The binder covers a surface of ribosomal protein uL6 from Protochlamydia amoebophila that centres on a helix with exposed aromatic and leucine side chains. A strand and its adjoining loops lie to one side, and a more polar stretch of helix and strand lies to the other.

Target sequence: MSRKGKLPISLPNGVEVKVSNTEVAVKGPKGALTQKLIPGVNVNVEGNEVLVSLADEEAKLAHFHGLYRTLIHNMVVGTTEGFEKKLEMIGVGYRAAVQGDLLDLQLGFSHPCKLPIPKGLAVKVDKNTLITISGFDKHLVGQFAATVRSQRPPEPYQGKGIRYAGEFVRKKAGKAAAKK

The starting design is a helical minibinder of 93 residues: SEGLLREAERAVREMERLFAEIKNLMENADYKSEEQKEEFEIDLEYLFEEYMDLLWTFLKFKATRDPRLFRKFMRMYRKLARKAKKLIRKIQQ

Co-folded model of the target and the binder:
Amino acid sequence: MSRKGKLPISLPNGVEVKVSNTEVAVKGPKGALTQKLIPGVNVNVEGNEVLVSLADEEAKLAHFHGLYRTLIHNMVVGTTEGFEKKLEMIGVGYRAAVQGDLLDLQLGFSHPCKLPIPKGLAVKVDKNTLITISGFDKHLVGQFAATVRSQRPPEPYQGKGIRYAGEFVRKKAGKAAAKK
Amino acid sequence: SEGLLREAERAVREMERLFAEIKNLMENADYKSEEQKEEFEIDLEYLFEEYMDLLWTFLKFKATRDPRLFRKFMRMYRKLARKAKKLIRKIQQ
């Protein structure tokens, strides 16, 4: 068993964890999430802590113990603080807007780029260029952010495209411009 | 029926092997950025959520021996194994 897998998860105020035979449910100020309970893994709630343990220390699930603890911890964070990713559009004429349940990206392509916003996410755009994606589900937030960035990843010469806020993008010198 | 159960059990063991390989690769990877590391972590966590669905389908098949659940399990397994192998290749790049 890994050391991180044995560490209790501290529960902030306002978080309730309930364990049944088939699932773990976490309710917090910002929402509620559930996760399937894997046979052979015990989730014990004592006071303001949650401990994830193996029902049998020799169980084949030992290498998944840390991953399961991480999923439960993410549920606690998601239902209290939430998760968010910020993306930045770099380039003249590049703009983003939320249109109902669509994120509309103007990226200089000849085709429209309108991405459905998944249920459970909130998307906000500031100054037409700063995209904030937030939600209770870490994976959904991260997956949508990656999808948005993939529409036009940063290019190596001017750094134009969609990047994570604070992402370093190496820029090549203007060798192509000097030659052609 | 017993042959189908053995096949399903082999698939579960293969998924365990793939997860172990991914974790080992991630522990030894030379990450280009903190963002790349986080992307792989999210991919692994998402893969694990799908694996939990696979395990519950396996248990339902084992309890009922229903060939329809076996076929569902194998479809889920093949898709998930492909995703795991894609993540392995992505980390190795």

All structures here are computed, and every effect on binding is a prediction drawn from them rather than a measurement.

The binder's second helix supplies most of the interface. Near its middle, F48 rests against target F64, L67, Y68 and L71, with M52 alongside. Farther along, binder L55, W56 and L59 cover the target loop from L37 to P39. In the other direction, binder I42, E45 and Y46 gather around target H139, while E35 and E38 reach target Y164 and K85, respectively. The first helix adds E16, F19 and K23, which face target H63 and F64.

Each variant is made from the best design so far, the incumbent, and compared with it.

## Variant 1: E45D

With E45D, predicted affinity decreases. Binder E45, on the second helix, forms a salt bridge with target K138 and both hydrogen-bonds to and lies against target H139. The aspartate variant cannot be placed reliably on the target, so its contacts are unknown. Aspartate keeps the charge but is one methylene shorter, which suggests that reach matters here and that negative charge alone is not enough. The starting design remains the incumbent.

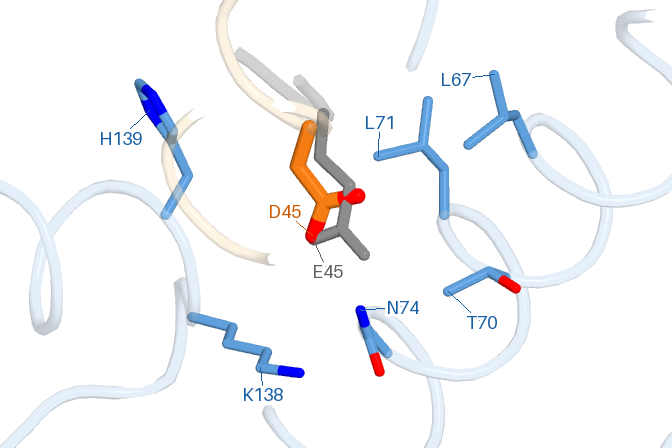
E45D beside target L67, L71, K138 and H139, with the old side chain in gray, the new one in orange and target residues in blue. These views use one predicted model apiece and draw its polar contacts as dashes; some don't hold up in repeat predictions, and the text doesn't count them.

## Variant 2: F19W/E35D

F19W/E35D leaves predicted affinity about the same. On the first helix, the larger W19 keeps the contact with target F64 and extends to L67. On the second, D35 stays against target Y164 and adds a salt bridge with K85, while binder E39 also engages Y164. However, binder L44 loses target L67, E49 loses target L71, and E45 gives up its salt bridge. Gains and losses may cancel, and neither edit is kept.

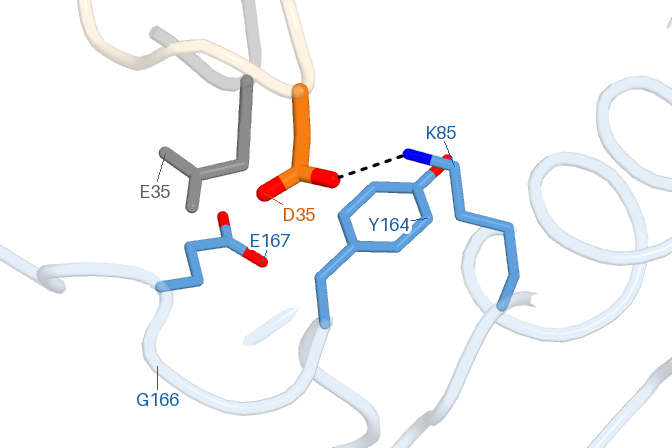
E35D with target K85, Y164, G166 and E167.

## Variant 3: E35I

E35I comes out level in the prediction. Like the glutamate, isoleucine leans on target Y164, and it also touches target E167. Binder E39 gains a hydrogen bond to Y164. The charge at position 35 seems dispensable, perhaps because the carbon portion of either side chain can meet the tyrosine. The incumbent keeps E35.

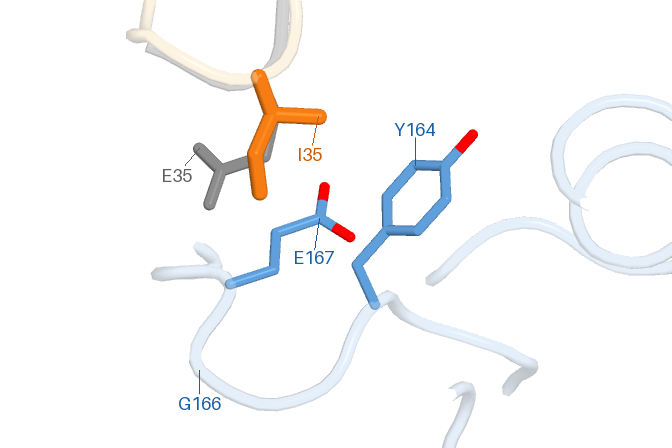
E35I beside target Y164, G166 and E167.

## Variant 4: R13K

After R13K, the modelled interaction is about as strong as before. Binder R13, on the first helix, only grazes target K60, and the lysine finds no consistent partner. Two contacts disappear elsewhere, binder I42 with target H139 and binder W56 with target T22, at no evident cost. Exchanging positive side chains at the rim plausibly matters little, and the edit is not retained.

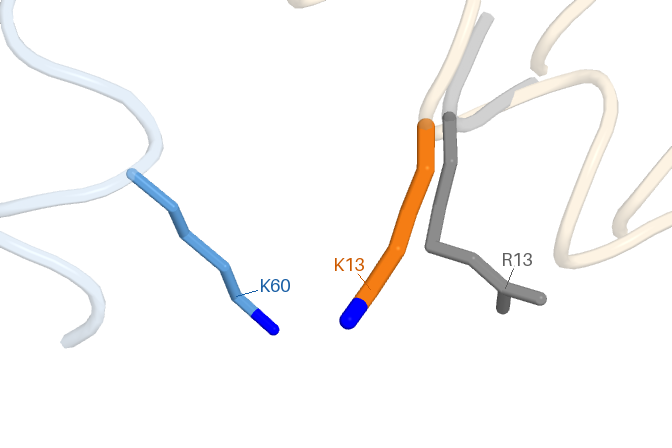
R13K near target K60.

## Variant 5: I42M/F48V

I42M/F48V comes out far behind in the prediction. Both edits lie on the second helix, where I42 contacts target H139 and F48 spans target F64, L67, Y68 and L71. No trustworthy arrangement of the complex emerges for the variant. Valine is too short to cover what the phenyl ring covers, making it a reasonable suspect, but this pair cannot separate its effect from that of methionine. Both edits are discarded.

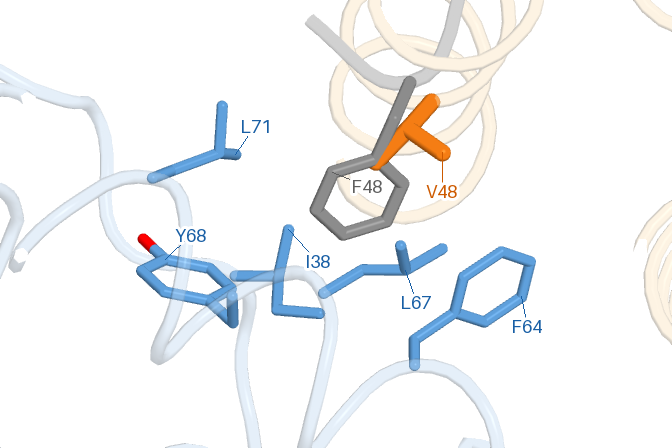
F48V among target I38, F64, L67, Y68 and L71.

## Variant 6: E35V

E35V is expected to make little difference to affinity. Valine takes over the glutamate's contact with target Y164, and the other contacts hold. Acidic and branched hydrophobic residues both maintain this contact, so position 35 appears tolerant. The incumbent stands.

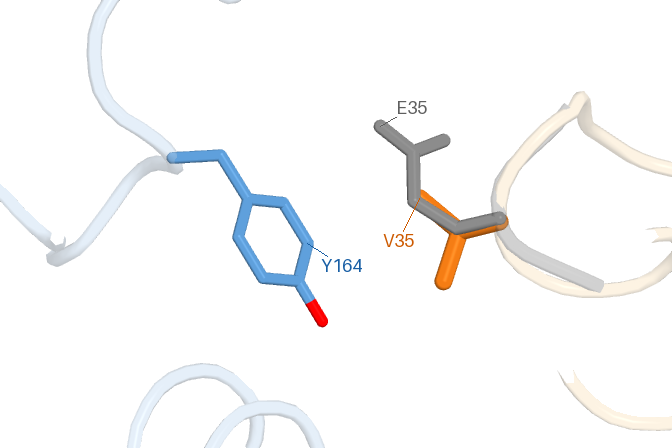
E35V beside target Y164, with the old binder superimposed on the new pose.

## Variant 7: I42L/F48Y

The modelled interaction gets much weaker with I42L/F48Y. The variant's placement is too uncertain to say what replaces the contacts of I42 with target H139, or of F48 with the central target helix. Leucine shifts a branch point, while tyrosine adds a hydroxyl that could be costly to bury among hydrophobic side chains without a hydrogen-bond partner. Either edit could contribute, and neither is carried forward.

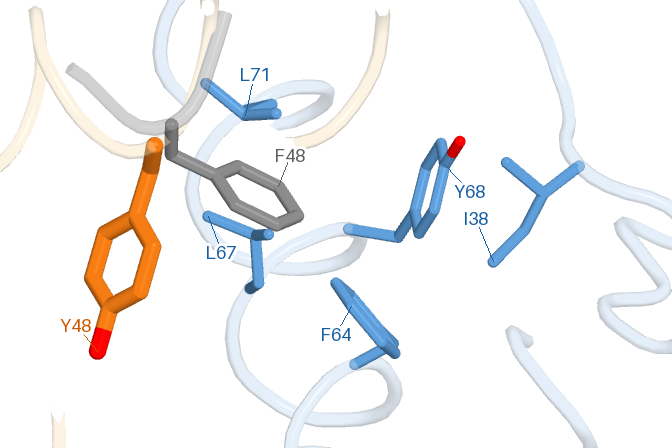
F48Y facing target I38, F64, L67, Y68 and L71.

## Variant 8: F48V

With F48V alone, predicted affinity decreases sharply. The ring that lies across target F64, L67, Y68 and L71 is gone, and again there is no dependable bound structure. This edit is therefore sufficient for a large loss like that of variant 5, without I42M. The starting design seems to rely on the ring to seat its second helix, and it remains the incumbent.

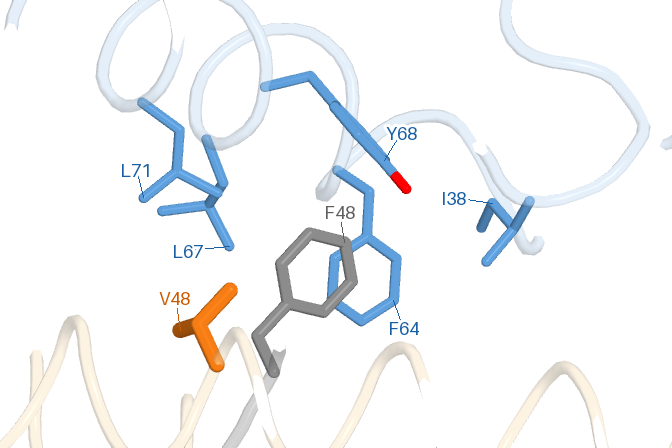
The single edit F48V with target I38, F64, L67, Y68 and L71.

## Variant 9: L44I

L44I produces no clear change in predicted affinity. Both isomers contact target L67 from the second helix, so either shape appears adequate. Elsewhere, binder E39 gains packing and a hydrogen bond with target Y164, while binder K23 loses its hydrogen bond to the backbone of target H63. L44 stays.

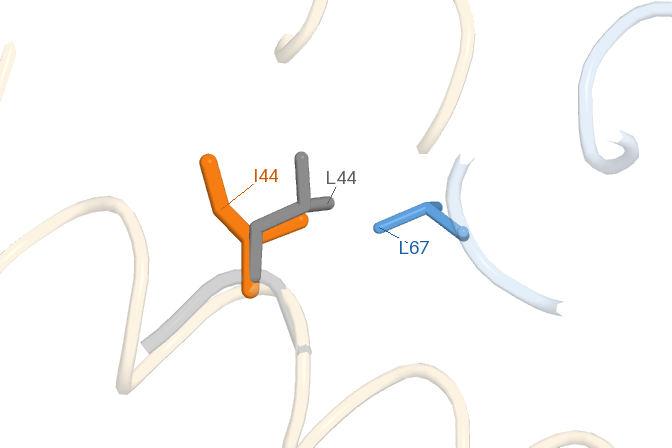
L44I against target L67.

## Variant 10: K23F

K23F is expected to enhance affinity. On the first helix, the lysine offers a hydrogen bond to the backbone of target H63, whereas phenylalanine settles against H63, F64 and L67. Covering this largely nonpolar patch is probably worth more than a hydrogen bond for which water competes.

Contacts also shift along the second helix. Binder E39 hydrogen-bonds to target Y164 and L55 reaches target P39, while I42 and E49 lose their packing against target H139 and L71, respectively. The K23F variant becomes the incumbent.

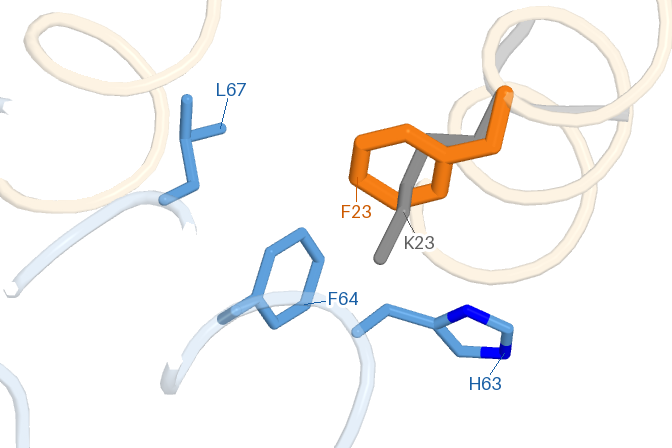
K23F with target H63, F64 and L67.

## Variant 11: M52A

M52A comes out ahead in the prediction. In the incumbent, this second-helix methionine lies against target Q35, I38 and Y68, whereas alanine only brushes K36, L37 and I38. Binder L44 also loses target L67, E45 loses its salt bridge to target K138, and Y46 loses a hydrogen bond to the backbone of target H139.

These losses do not explain the gain. One possibility is that a small side chain lets the helix sit more comfortably against the target's strand and loop, and alanine also favors helical structure. M52A joins K23F in the incumbent.

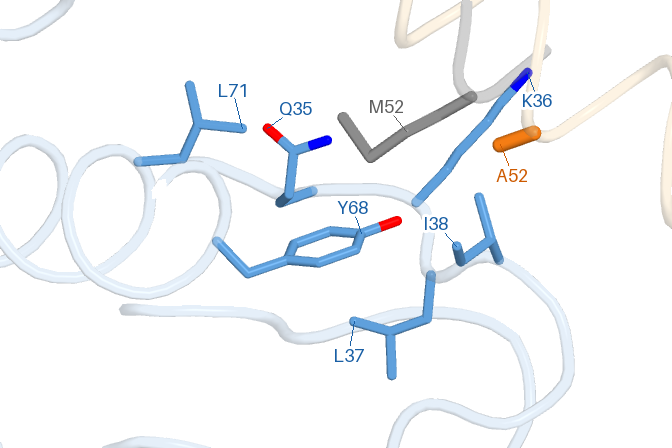
M52A among target Q35, K36, L37, I38, Y68 and L71.

## Variant 12: E45Y

Predicted affinity increases with E45Y. The glutamate, now without its salt bridge, touches target L67, L71 and H139 and hydrogen-bonds to H139. Tyrosine gives up that bond and the L67 contact but rests against L71 and H139. Meanwhile, binder I42 meets target Q143, A52 closes on target K36, and Y46 regains its bond to the H139 backbone.

An aromatic ring may suit the leucine and histidine surfaces better than a carboxylate does. Tyrosine also has the reach that aspartate lacks in variant 1. E45Y is carried forward.

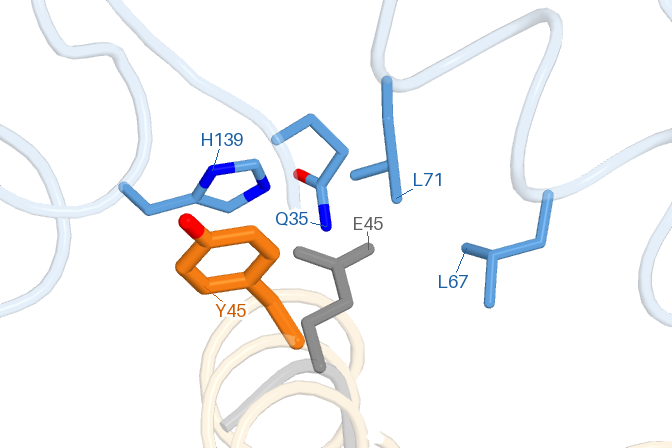
E45Y beside target Q35, L67, L71 and H139.

## Variant 13: F48V/E49Q

With F48V/E49Q, the modelled interaction gets stronger. Binder F48 contacts target I38, F64, L67, Y68 and L71, of which valine retains only F64. Its neighbor Q49 keeps the glutamate's hydrogen bond to target Q35 while shedding the charge. Binder E16 gains packing against target K60 and A52 against target I38, and Y46 again loses its bond to the H139 backbone.

Compare variant 8, where F48V alone falls far behind. With F23 and Y45 now covering parts of the same target helix, the ring at 48 may no longer be needed, and a neutral residue at 49 may be easier to bury. Neither edit is tested alone on this incumbent, so the credit belongs to the pair, and both are kept.

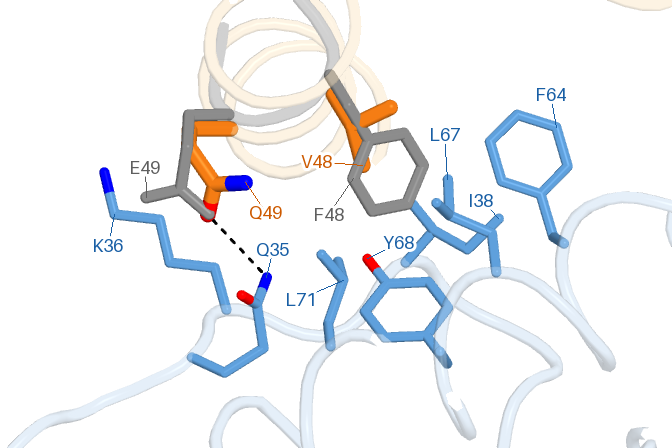
F48V/E49Q with target Q35, K36, I38, F64, L67, Y68 and L71.

## Variant 14: V48L/A52L

V48L/A52L is expected to reduce affinity. Where V48 sits against target F64, L48 makes only glancing contact with I38, F64, L67, Y68 and L71. L52 meets the same target residues as alanine, K36 and I38. Binder Y51 moves from target F64 to I38, and D53 and L55 lose their packing against target K36 and P39, although Y46 recovers its bond to the H139 backbone.

Two larger side chains a helical turn apart may disturb how the helix sits, though their separate effects are unknown. The incumbent keeps V48 and A52.

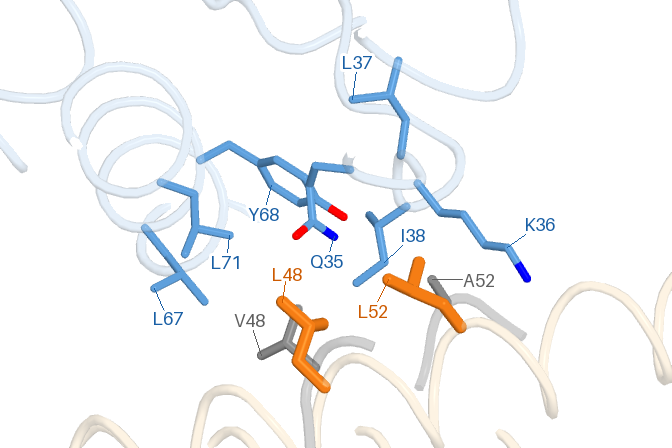
V48L/A52L among target Q35, K36, L37, I38, L67, Y68 and L71.

## Variant 15: E16R

E16R leaves predicted affinity essentially unchanged. On the first helix, E16 lies along target K60 and forms a salt bridge with it. Arginine merely skims target E58 through L61, while binder E27 gains a contact with target H63. That a charge reversal is tolerated suggests this peripheral salt bridge contributes little, or that the new contact compensates. The edit is not kept.

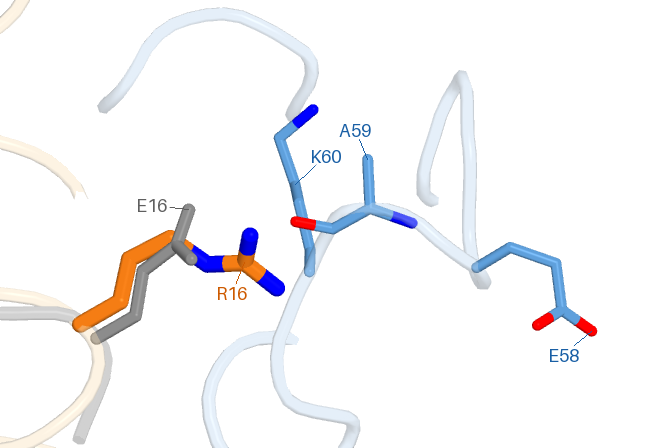
E16R near target E58, A59 and K60.

## The resulting design

The best design overall is variant 13, which carries K23F/E45Y/F48V/E49Q/M52A. It comes out far ahead of the start in the prediction, and its interface is modelled with confidence.

Final sequence: SEGLLREAERAVREMERLFAEIFNLMENADYKSEEQKEEFEIDLYYLVQEYADLLWTFLKFKATRDPRLFRKFMRMYRKLARKAKKLIRKIQQ

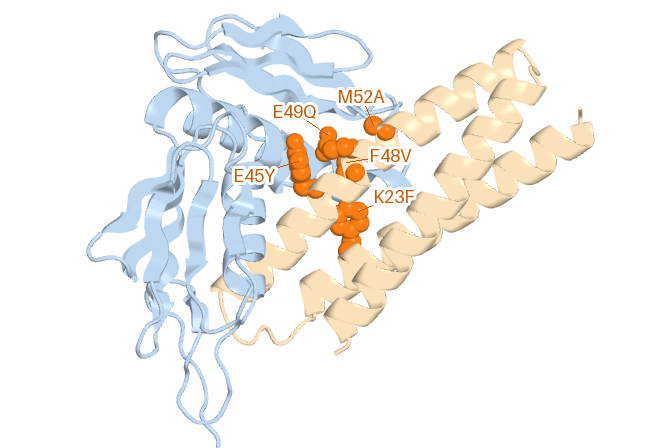
The whole final complex, with the target in pale blue, the binder in pale orange and the side chains that differ from the start as orange spheres.

## What this target wants from a binder

The predictions favor aromatic cover of the central target helix from both binder helices. Phenylalanine at 23 meets target H63, F64 and L67, and tyrosine at 45 bridges target L71 and H139. In the middle of the interface, they favor a small residue at 52 and, with those three edits in place, valine at 48 paired with glutamine at 49.

Other contacts persist from the starting design. Binder F19 and Y51 flank target F64, while L55, W56 and L59 provide hydrophobic cover around target P39. Binder I42 and Y46 lie along the target helix bearing H139 and Q143, and the acidic E38 and D53 pair with target K85 and K36. None of these positions is edited alone, so their individual worth is uncertain. Positions 13, 16, 35 and 44 tolerate the substitutions tried.

The predictions argue against shortening position 45 to aspartate, enlarging 48 and 52 together to leucine, and combining I42L with F48Y. They also disfavor removing the ring at 48 from the otherwise unchanged starting design, so a small side chain there should be judged together with the residues around it.